# Mutations in a minibinder against a DPANN nucleotidyl transferase domain protein

The target is a polymerase nucleotidyl transferase domain-containing protein from the DPANN group.

Target sequence, possibly one domain of the protein: MGWREDLDRFRGLVEKEYSPEKIILFGSRARGDEFTDSDVDLLIVSEKFENMSFRERMIKMQFLWEGDELLEALCYTPDEFEKKKRQFGIVKKGVEEGIAI

Starting minibinder: ENKAEERLFRLGIHQLAKSAIKHGSPELLRRLRELKKNGGTLKSLIQVIKEMIESGTVSPEMREMLEEMLRLYQKAFKQAQ

This is the structural model for those sequences.
Amino acid sequence: MGWREDLDRFRGLVEKEYSPEKIILFGSRARGDEFTDSDVDLLIVSEKFENMSFRERMIKMQFLWEGDELLEALCYTPDEFEKKKRQFGIVKKGVEEGIAI
Amino acid sequence: ENKAEERLFRLGIHQLAKSAIKHGSPELLRRLRELKKNGGTLKSLIQVIKEMIESGTVSPEMREMLEEMLRLYQKAFKQAQ
């Protein structure tokens, strides 16, 4: 099963569990210059991440992911996301260069 | 289930390596490289976290992060069984 099919399944599970406002694919797989073993890089925005630490959110996502690639899911509440996207860094770059899914 | 443990191991290595570089912990970085090279498991990663905490050689900020990771990864390990 390809990484896009794994991602589609993952998206469905995240939508069911976390009702995200936004899921953005970024990094090499969004640009199309990935290697076979490249990470899958996501930004996920949901109010349901409230009261969970950043690391706990990433760990929860690993239980939903069925692909062979390392999933790096950067999970934010809407308030956190709005702050981060205005700062120089990976979130701003991901918003500018990523693909909403 | 074994795939979930492998994914958690890889995530844990990634997170700890970033922290070891940020806080300047050559010993943690060396141990993580050994785990990755030698085919470590989630259980062995958890053991490394425990030993780093017990060593008393890490900064307070790194200690707090290690304690959070220990709690989270022990819970995740049980869930992956």

Every structure and binding outcome described here comes from computation, not measurement.

## Candidate 1: A4L and S19D

With A4L and S19D, both in the binder's first helix, predicted binding is improved over the starting design. Neither original residue makes a steady contact. The longer, hydrophobic L4 reaches the target's F63, while D19 forms a salt bridge with the target's R55. Each suits its partner, nonpolar against aromatic and acid against base, so either or both could supply the gain. This candidate becomes the incumbent, the design on which further mutations are made and against which they are judged.

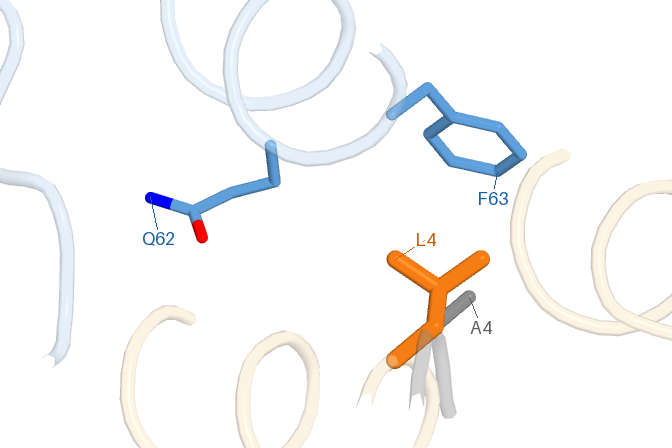
A4L is shown beside target Q62 and F63, with the old side chain in gray, the new one in orange and target residues in blue. Throughout, dashed lines are the polar contacts of just the one model drawn; a bond that most other predictions lack is treated as absent in the text.

## Candidate 2: L11F and M69D

L11F in helix 1, combined with M69D in helix 4, ranks better than the incumbent. The binder's L11 lies against M58, I59 and Q62 on a target helix; the larger phenylalanine keeps these partners and extends to R55. At binder position 69, a methionine resting on R55 gives way to an aspartate that pairs with its charge.

Fuller nonpolar coverage and the added salt bridge are both plausible sources of the gain. Nearby, the binder's R7 shifts a backbone hydrogen bond from target G67 to Q62, and its H14 loses a hydrogen bond to target E72. Both mutations are carried forward.

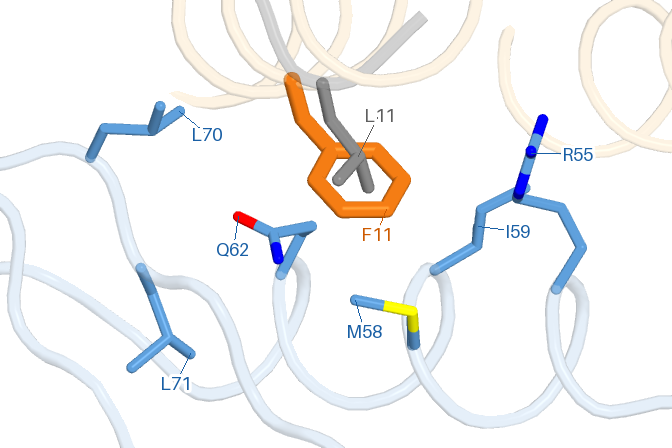
L11F is shown with target R55, M58, I59, Q62, L70 and L71.

## Candidate 3: R7Y and R10Y

The helix 1 pair R7Y and R10Y is predicted to impair binding severely. In the incumbent, R7 hydrogen-bonds to the backbone of target Q62 and W65 and leans on W65, while R10 bonds to the backbone of D68 in the same target loop as W65. Arginine is long, flexible and rich in hydrogen-bond donors, which suits exposed backbone carbonyls. Tyrosine may be unable to reproduce that arrangement, but the complex cannot be modelled with confidence, so the new contacts are unknown. The incumbent stays.

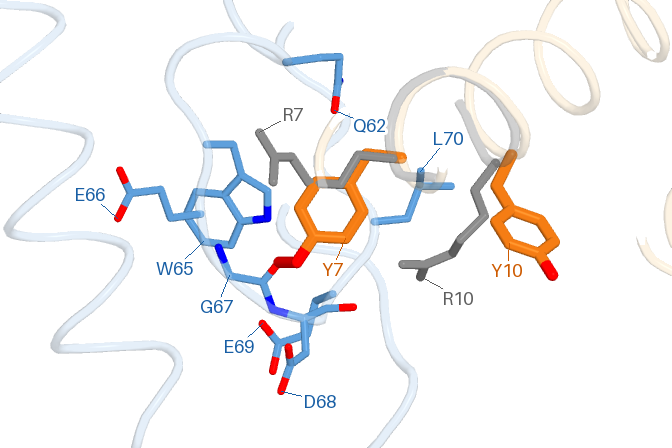
R7Y and R10Y are shown with target Q62 and the loop from W65 to L70.

## Candidate 4: R7T and D69I

A candidate carrying R7T and D69I scores far below the incumbent and is dropped. The short T7 touches target Q62 but makes none of arginine's backbone hydrogen bonds. I69 cannot pair with the charge of target R55 and only grazes I59. The binder's K3 and R10 find new contacts on the target loop, while its Q15 and Q79 lose their hold on R55 and F63. Polar interactions vanish at separate sites, and the cost cannot be divided between them.

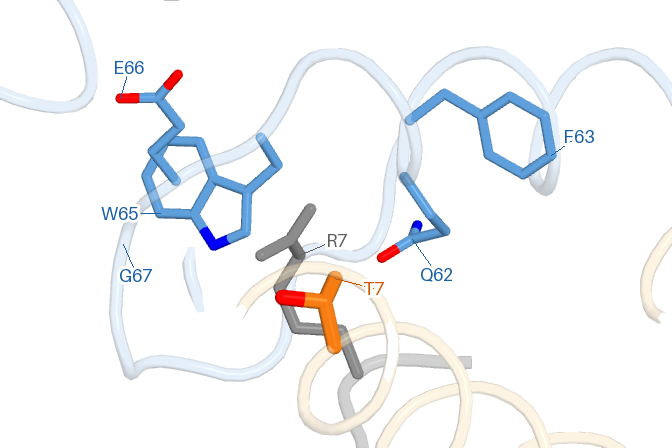
R7T is shown with target Q62, F63, W65, E66 and G67.

## Candidate 5: D69S and L72H

Introducing D69S and L72H into helix 4 is expected to hurt binding. Serine still hydrogen-bonds to target R55, but a neutral hydroxyl replaces the complementary charge. The binder's L72 spans target R55, E56 and I59; the more polar histidine keeps only E56 and I59. The binder's F11 also slips off R55. A looser grip around this arginine is a reasonable reading, and neither mutation is kept.

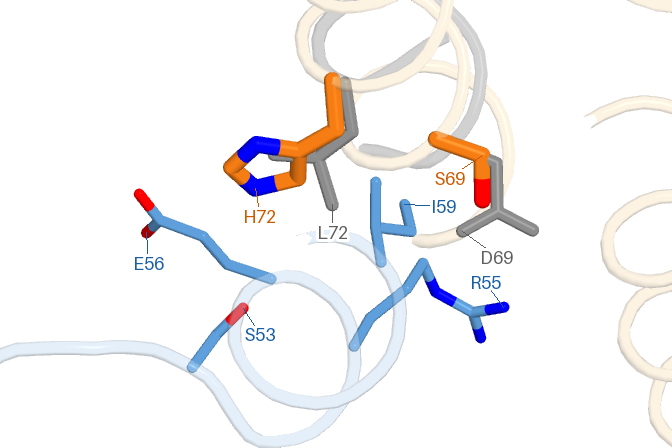
L72H and D69S are shown with target S53, R55, E56 and I59.

## Candidate 6: L4F, R7M and D19E

Together, L4F, R7M and D19E in helix 1 rank far worse. F4 still meets target F63, although the binder's L8 loses its contact with that ring. M7 rests against target D68, with no side-chain donor to replace arginine's hydrogen bonds. E19 retains the negative charge yet scarcely reaches target R55, suggesting that geometry matters as well as charge at this position. Any of these changes could contribute, and the incumbent stands.

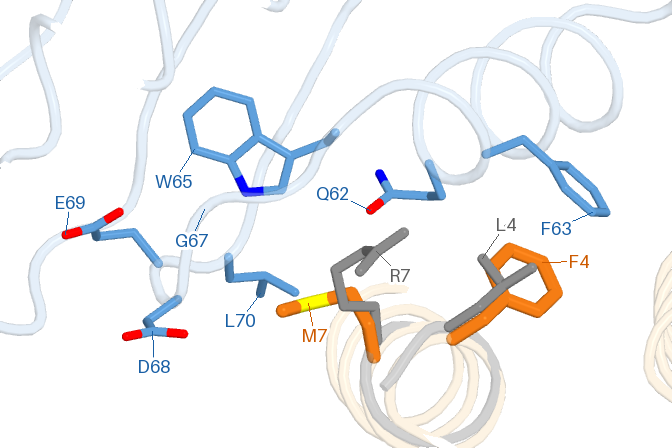
R7M and L4F are shown with target Q62, F63, W65, G67, D68, E69 and L70.

## Candidate 7: Q15V and L72M

Predicted binding is sharply reduced by Q15V in helix 1 with L72M in helix 4. The incumbent's Q15 lies against target R55 and M58 and hydrogen-bonds to target E72. Valine, short and branched, keeps only R55. M72 shifts away from R55 toward target K60, while retaining E56 and I59.

The binder's E68 also comes close to the like-charged target E56, and its F11 and Q79 lose contacts with R55 and F63. The pattern suggests a poorer fit across both helices, and the candidate is set aside.

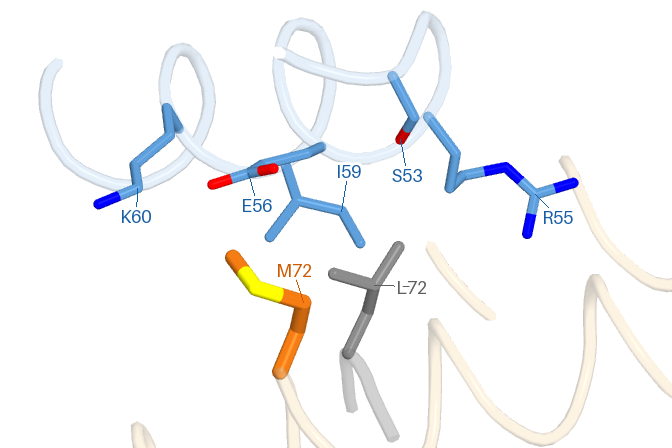
L72M is shown with target S53, R55, E56, I59 and K60.

## Candidate 8: K37R and S44E

K37R in helix 2 and S44E in helix 3 leave predicted binding essentially unchanged. Neither position has a steady target contact before or after mutation, consistent with an interface built from helices 1 and 4. The incumbent is retained.

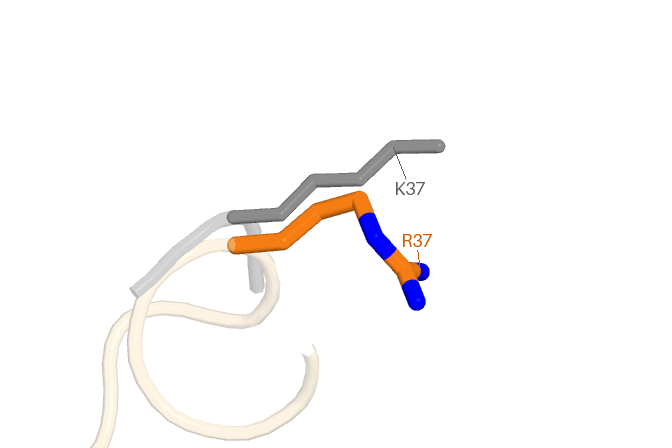
K37R is shown, with no target residue near enough to be drawn.

## Candidate 9: R7D and Q15R

With R7D and Q15R, the design ranks about level with the incumbent. D7 gives up the backbone hydrogen bonds and merely brushes target Q62, W65 and G67. R15 stays against target M58 and forms a salt bridge with target E72, to which the binder's H14 now hydrogen-bonds. The binder's K3 also engages the loop at E66 and G67.

These gains may offset the loss of R7, although K3 makes the same contacts in candidate 4 without rescuing it. R7 is evidently replaceable in at least one setting. Neither mutation is adopted.

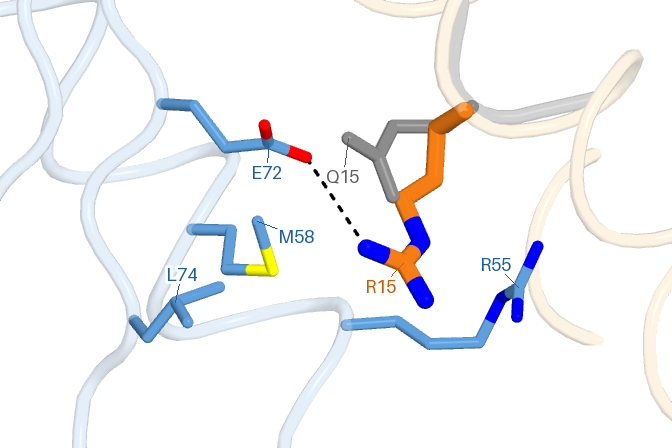
Q15R is shown with target R55, M58, E72 and L74.

## Candidate 10: L8M and K18L

The combination of L8M and K18L in helix 1 is expected to hurt binding considerably. M8 preserves leucine's contacts with target Q62 and F63 and adds I59. L18 loses lysine's salt bridge to E72, on a target strand, and finds no steady partner. The missing charge pair is the more evident explanation, even though the binder's H14 gains a hydrogen bond to E72, but a cost from methionine cannot be excluded. The incumbent remains.

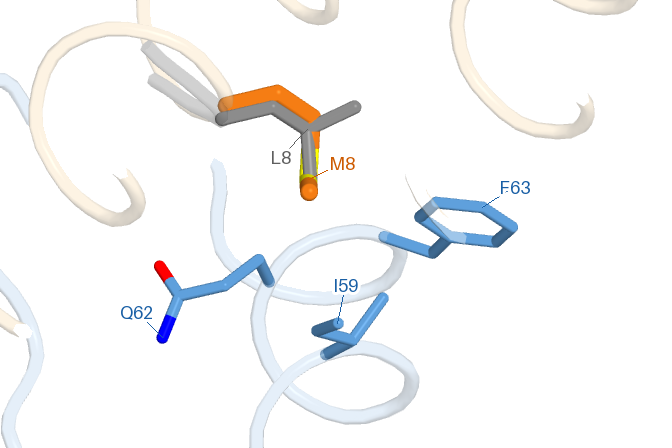
L8M is shown with target I59, Q62 and F63.

## Candidate 11: Q15M and D69T

Q15M paired with D69T scores below the incumbent and is not kept. M15 lies against target R55 and I59, giving up glutamine's contact with M58 and its hydrogen bond to E72; the binder's H14 now bonds to E72 instead. T69, like serine earlier, reduces the salt bridge with R55 to a hydrogen bond. The recurrence points toward the charge at binder position 69, though neither mutation is tested alone.

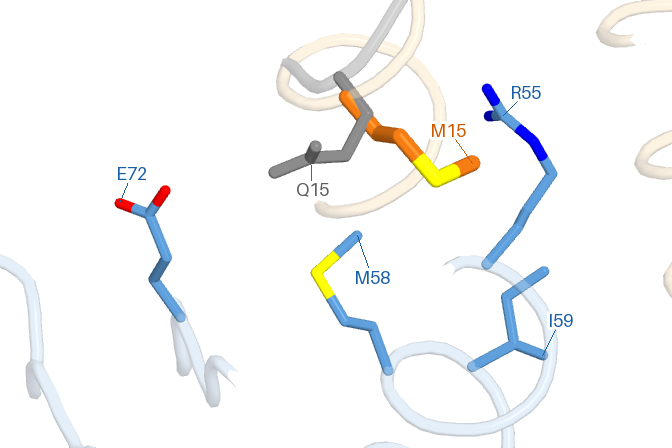
Q15M is shown with target R55, M58, I59 and E72.

## Candidate 12: R7E and Q15D

Making the acidic substitutions R7E and Q15D greatly reduces predicted binding. No reliable binding geometry emerges, so any explanation is tentative. Glutamate cannot donate R7's hydrogen bonds, and aspartate puts a negative charge where Q15 bonds to the acidic target E72. Candidate 9 tolerates an acid at position 7 when position 15 is basic, which makes repulsion at 15 a plausible contributor. The incumbent holds.

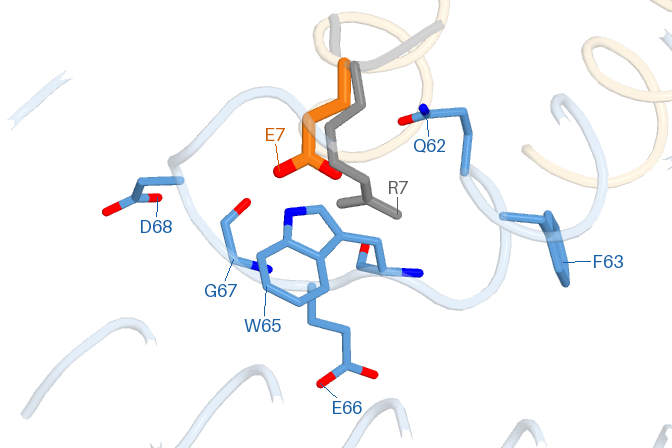
R7E is shown with target Q62, F63, W65, E66, G67 and D68.

## Candidate 13: L4I and K18R

L4I with K18R ranks about the same as the incumbent. I4 keeps the contact with target F63 and adds Q62, while R18 preserves the salt bridge to target E72. The binder's E68 loses its hydrogen bond to target S53 with no clear net cost. Both positions appear to accept a similar side chain that does the same job, but neither mutation is carried forward.

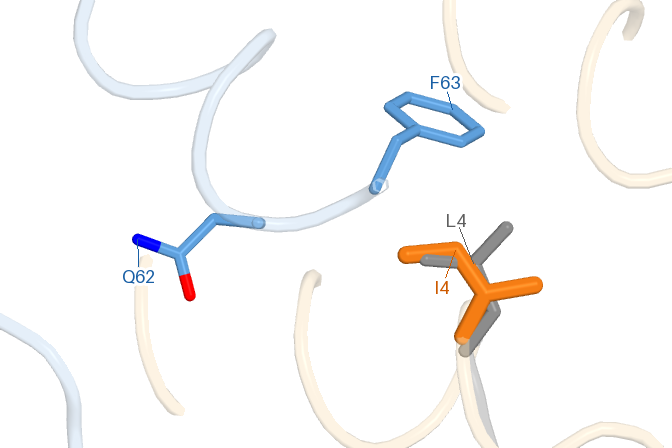
L4I is shown with target Q62 and F63.

## Candidate 14: Q15M, M65D and Q79E

Predicted binding is about unchanged when Q15M is joined by M65D and Q79E in helix 4. M15 contacts only target M58, and E79 rests on target F63 as glutamine does. D65 forms a salt bridge with target R55, where the incumbent's M65 has no steady contact.

That arginine already pairs with the binder's D19 and D69, so a further acid may add little. The binder's positively charged K22 also moves close to R55, possibly cancelling some benefit. The incumbent is kept.

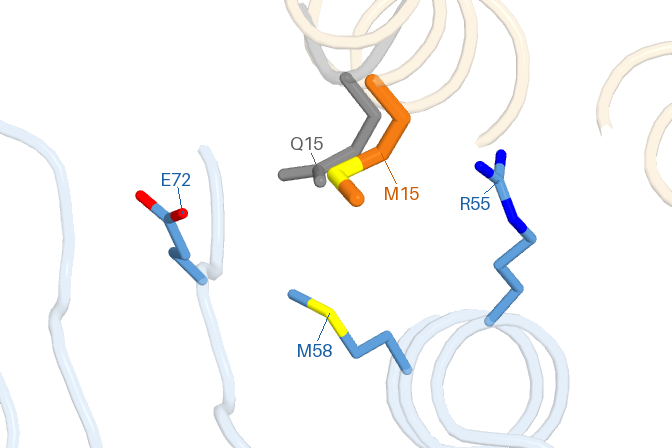
Q15M is shown with target R55, M58 and E72.

## Candidate 15: R10S, D69A and A76G

The set R10S, D69A and A76G is predicted to impair binding. Each mutation shortens a side chain. S10 loses the hydrogen bond to the backbone of target D68 and only skims L70. A69 gives up the salt bridge to target R55. G76 lacks the methyl group that sits against target F63, and glycine may also loosen helix 4. A new hydrogen bond from the binder's Q15 to R55 apparently does not compensate, and the candidate is discarded.

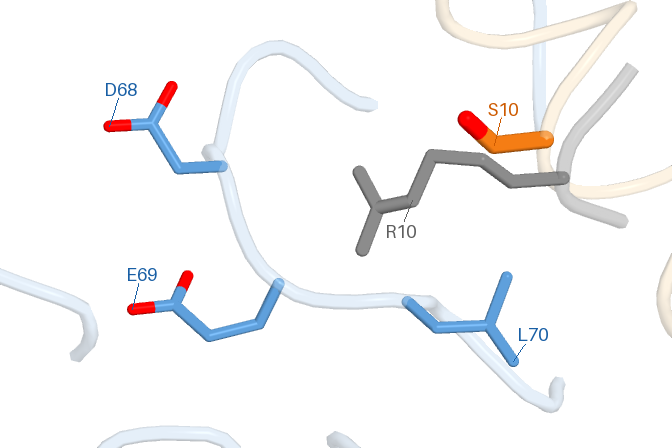
R10S is shown with target D68, E69 and L70.

## Candidate 16: E6R, Q15M and E64A

A design with E6R and Q15M in helix 1 and E64A in helix 4 scores above the incumbent and replaces it. Binder positions 6 and 64 make no steady contact in either form. M15 lies against target M58, a good nonpolar match, and relinquishes R55 and E72. The binder's H14 hydrogen-bonds to E72, its F11 moves from R55 to target L70, and its E68 settles against R55.

Much of this rearrangement also occurs in candidate 14 without benefit, so the contacts do not fully explain the gain. Removing two glutamates and adding an arginine may favor approach to this largely acidic surface, but that idea is untested.

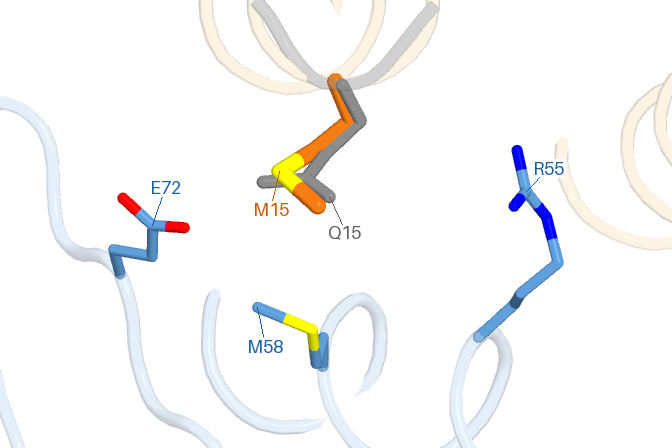
Q15M is shown with target R55, M58 and E72.

## The final design

Candidate 16 is the best overall. It carries A4L, E6R, L11F, Q15M, S19D, E64A and M69D, ranks far better than the start, and has a confidently predicted interface.

Final sequence: ENKLERRLFRFGIHMLAKDAIKHGSPELLRRLRELKKNGGTLKSLIQVIKEMIESGTVSPEMRAMLEEDLRLYQKAFKQAQ

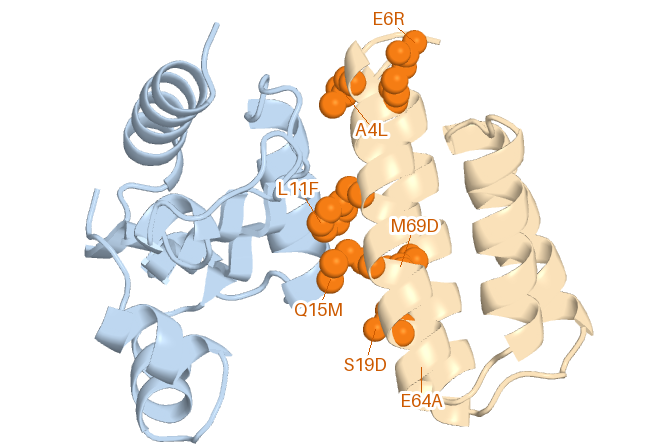
The final complex is shown with the target in pale blue, the binder in pale orange and the side chains that differ from the start as orange spheres.

## What the target wants from a binder

The predictions favor nonpolar coverage of the target helix bearing M58, I59 and F63. Binder F11 sits centrally, supported by L8, L72, Y73 and A76, with leucine or isoleucine at position 4 reaching F63. Both replacements of L72 occur in poorer designs.

Around this patch, they favor matched charges. Target R55 is well served by aspartates at binder positions 19 and 69; every candidate that removes D69 ranks worse, even when a hydrogen bond survives. Target E72 calls for lysine or arginine at position 18, with H14 nearby. Position 15 can accommodate methionine, glutamine or arginine, depending on the accompanying mutations. Arginines at positions 7 and 10 are the preferred partners for the backbone in and beside the target's W65–L70 loop, although R7 is lost without net cost alongside Q15R.

The changes to avoid are neutralizing positions 18 or 69, placing valine or aspartate at 15, lengthening D19, and removing the loop-binding arginines without compensation. Because every candidate combines mutations, these preferences are inferences from the predicted patterns rather than isolated effects.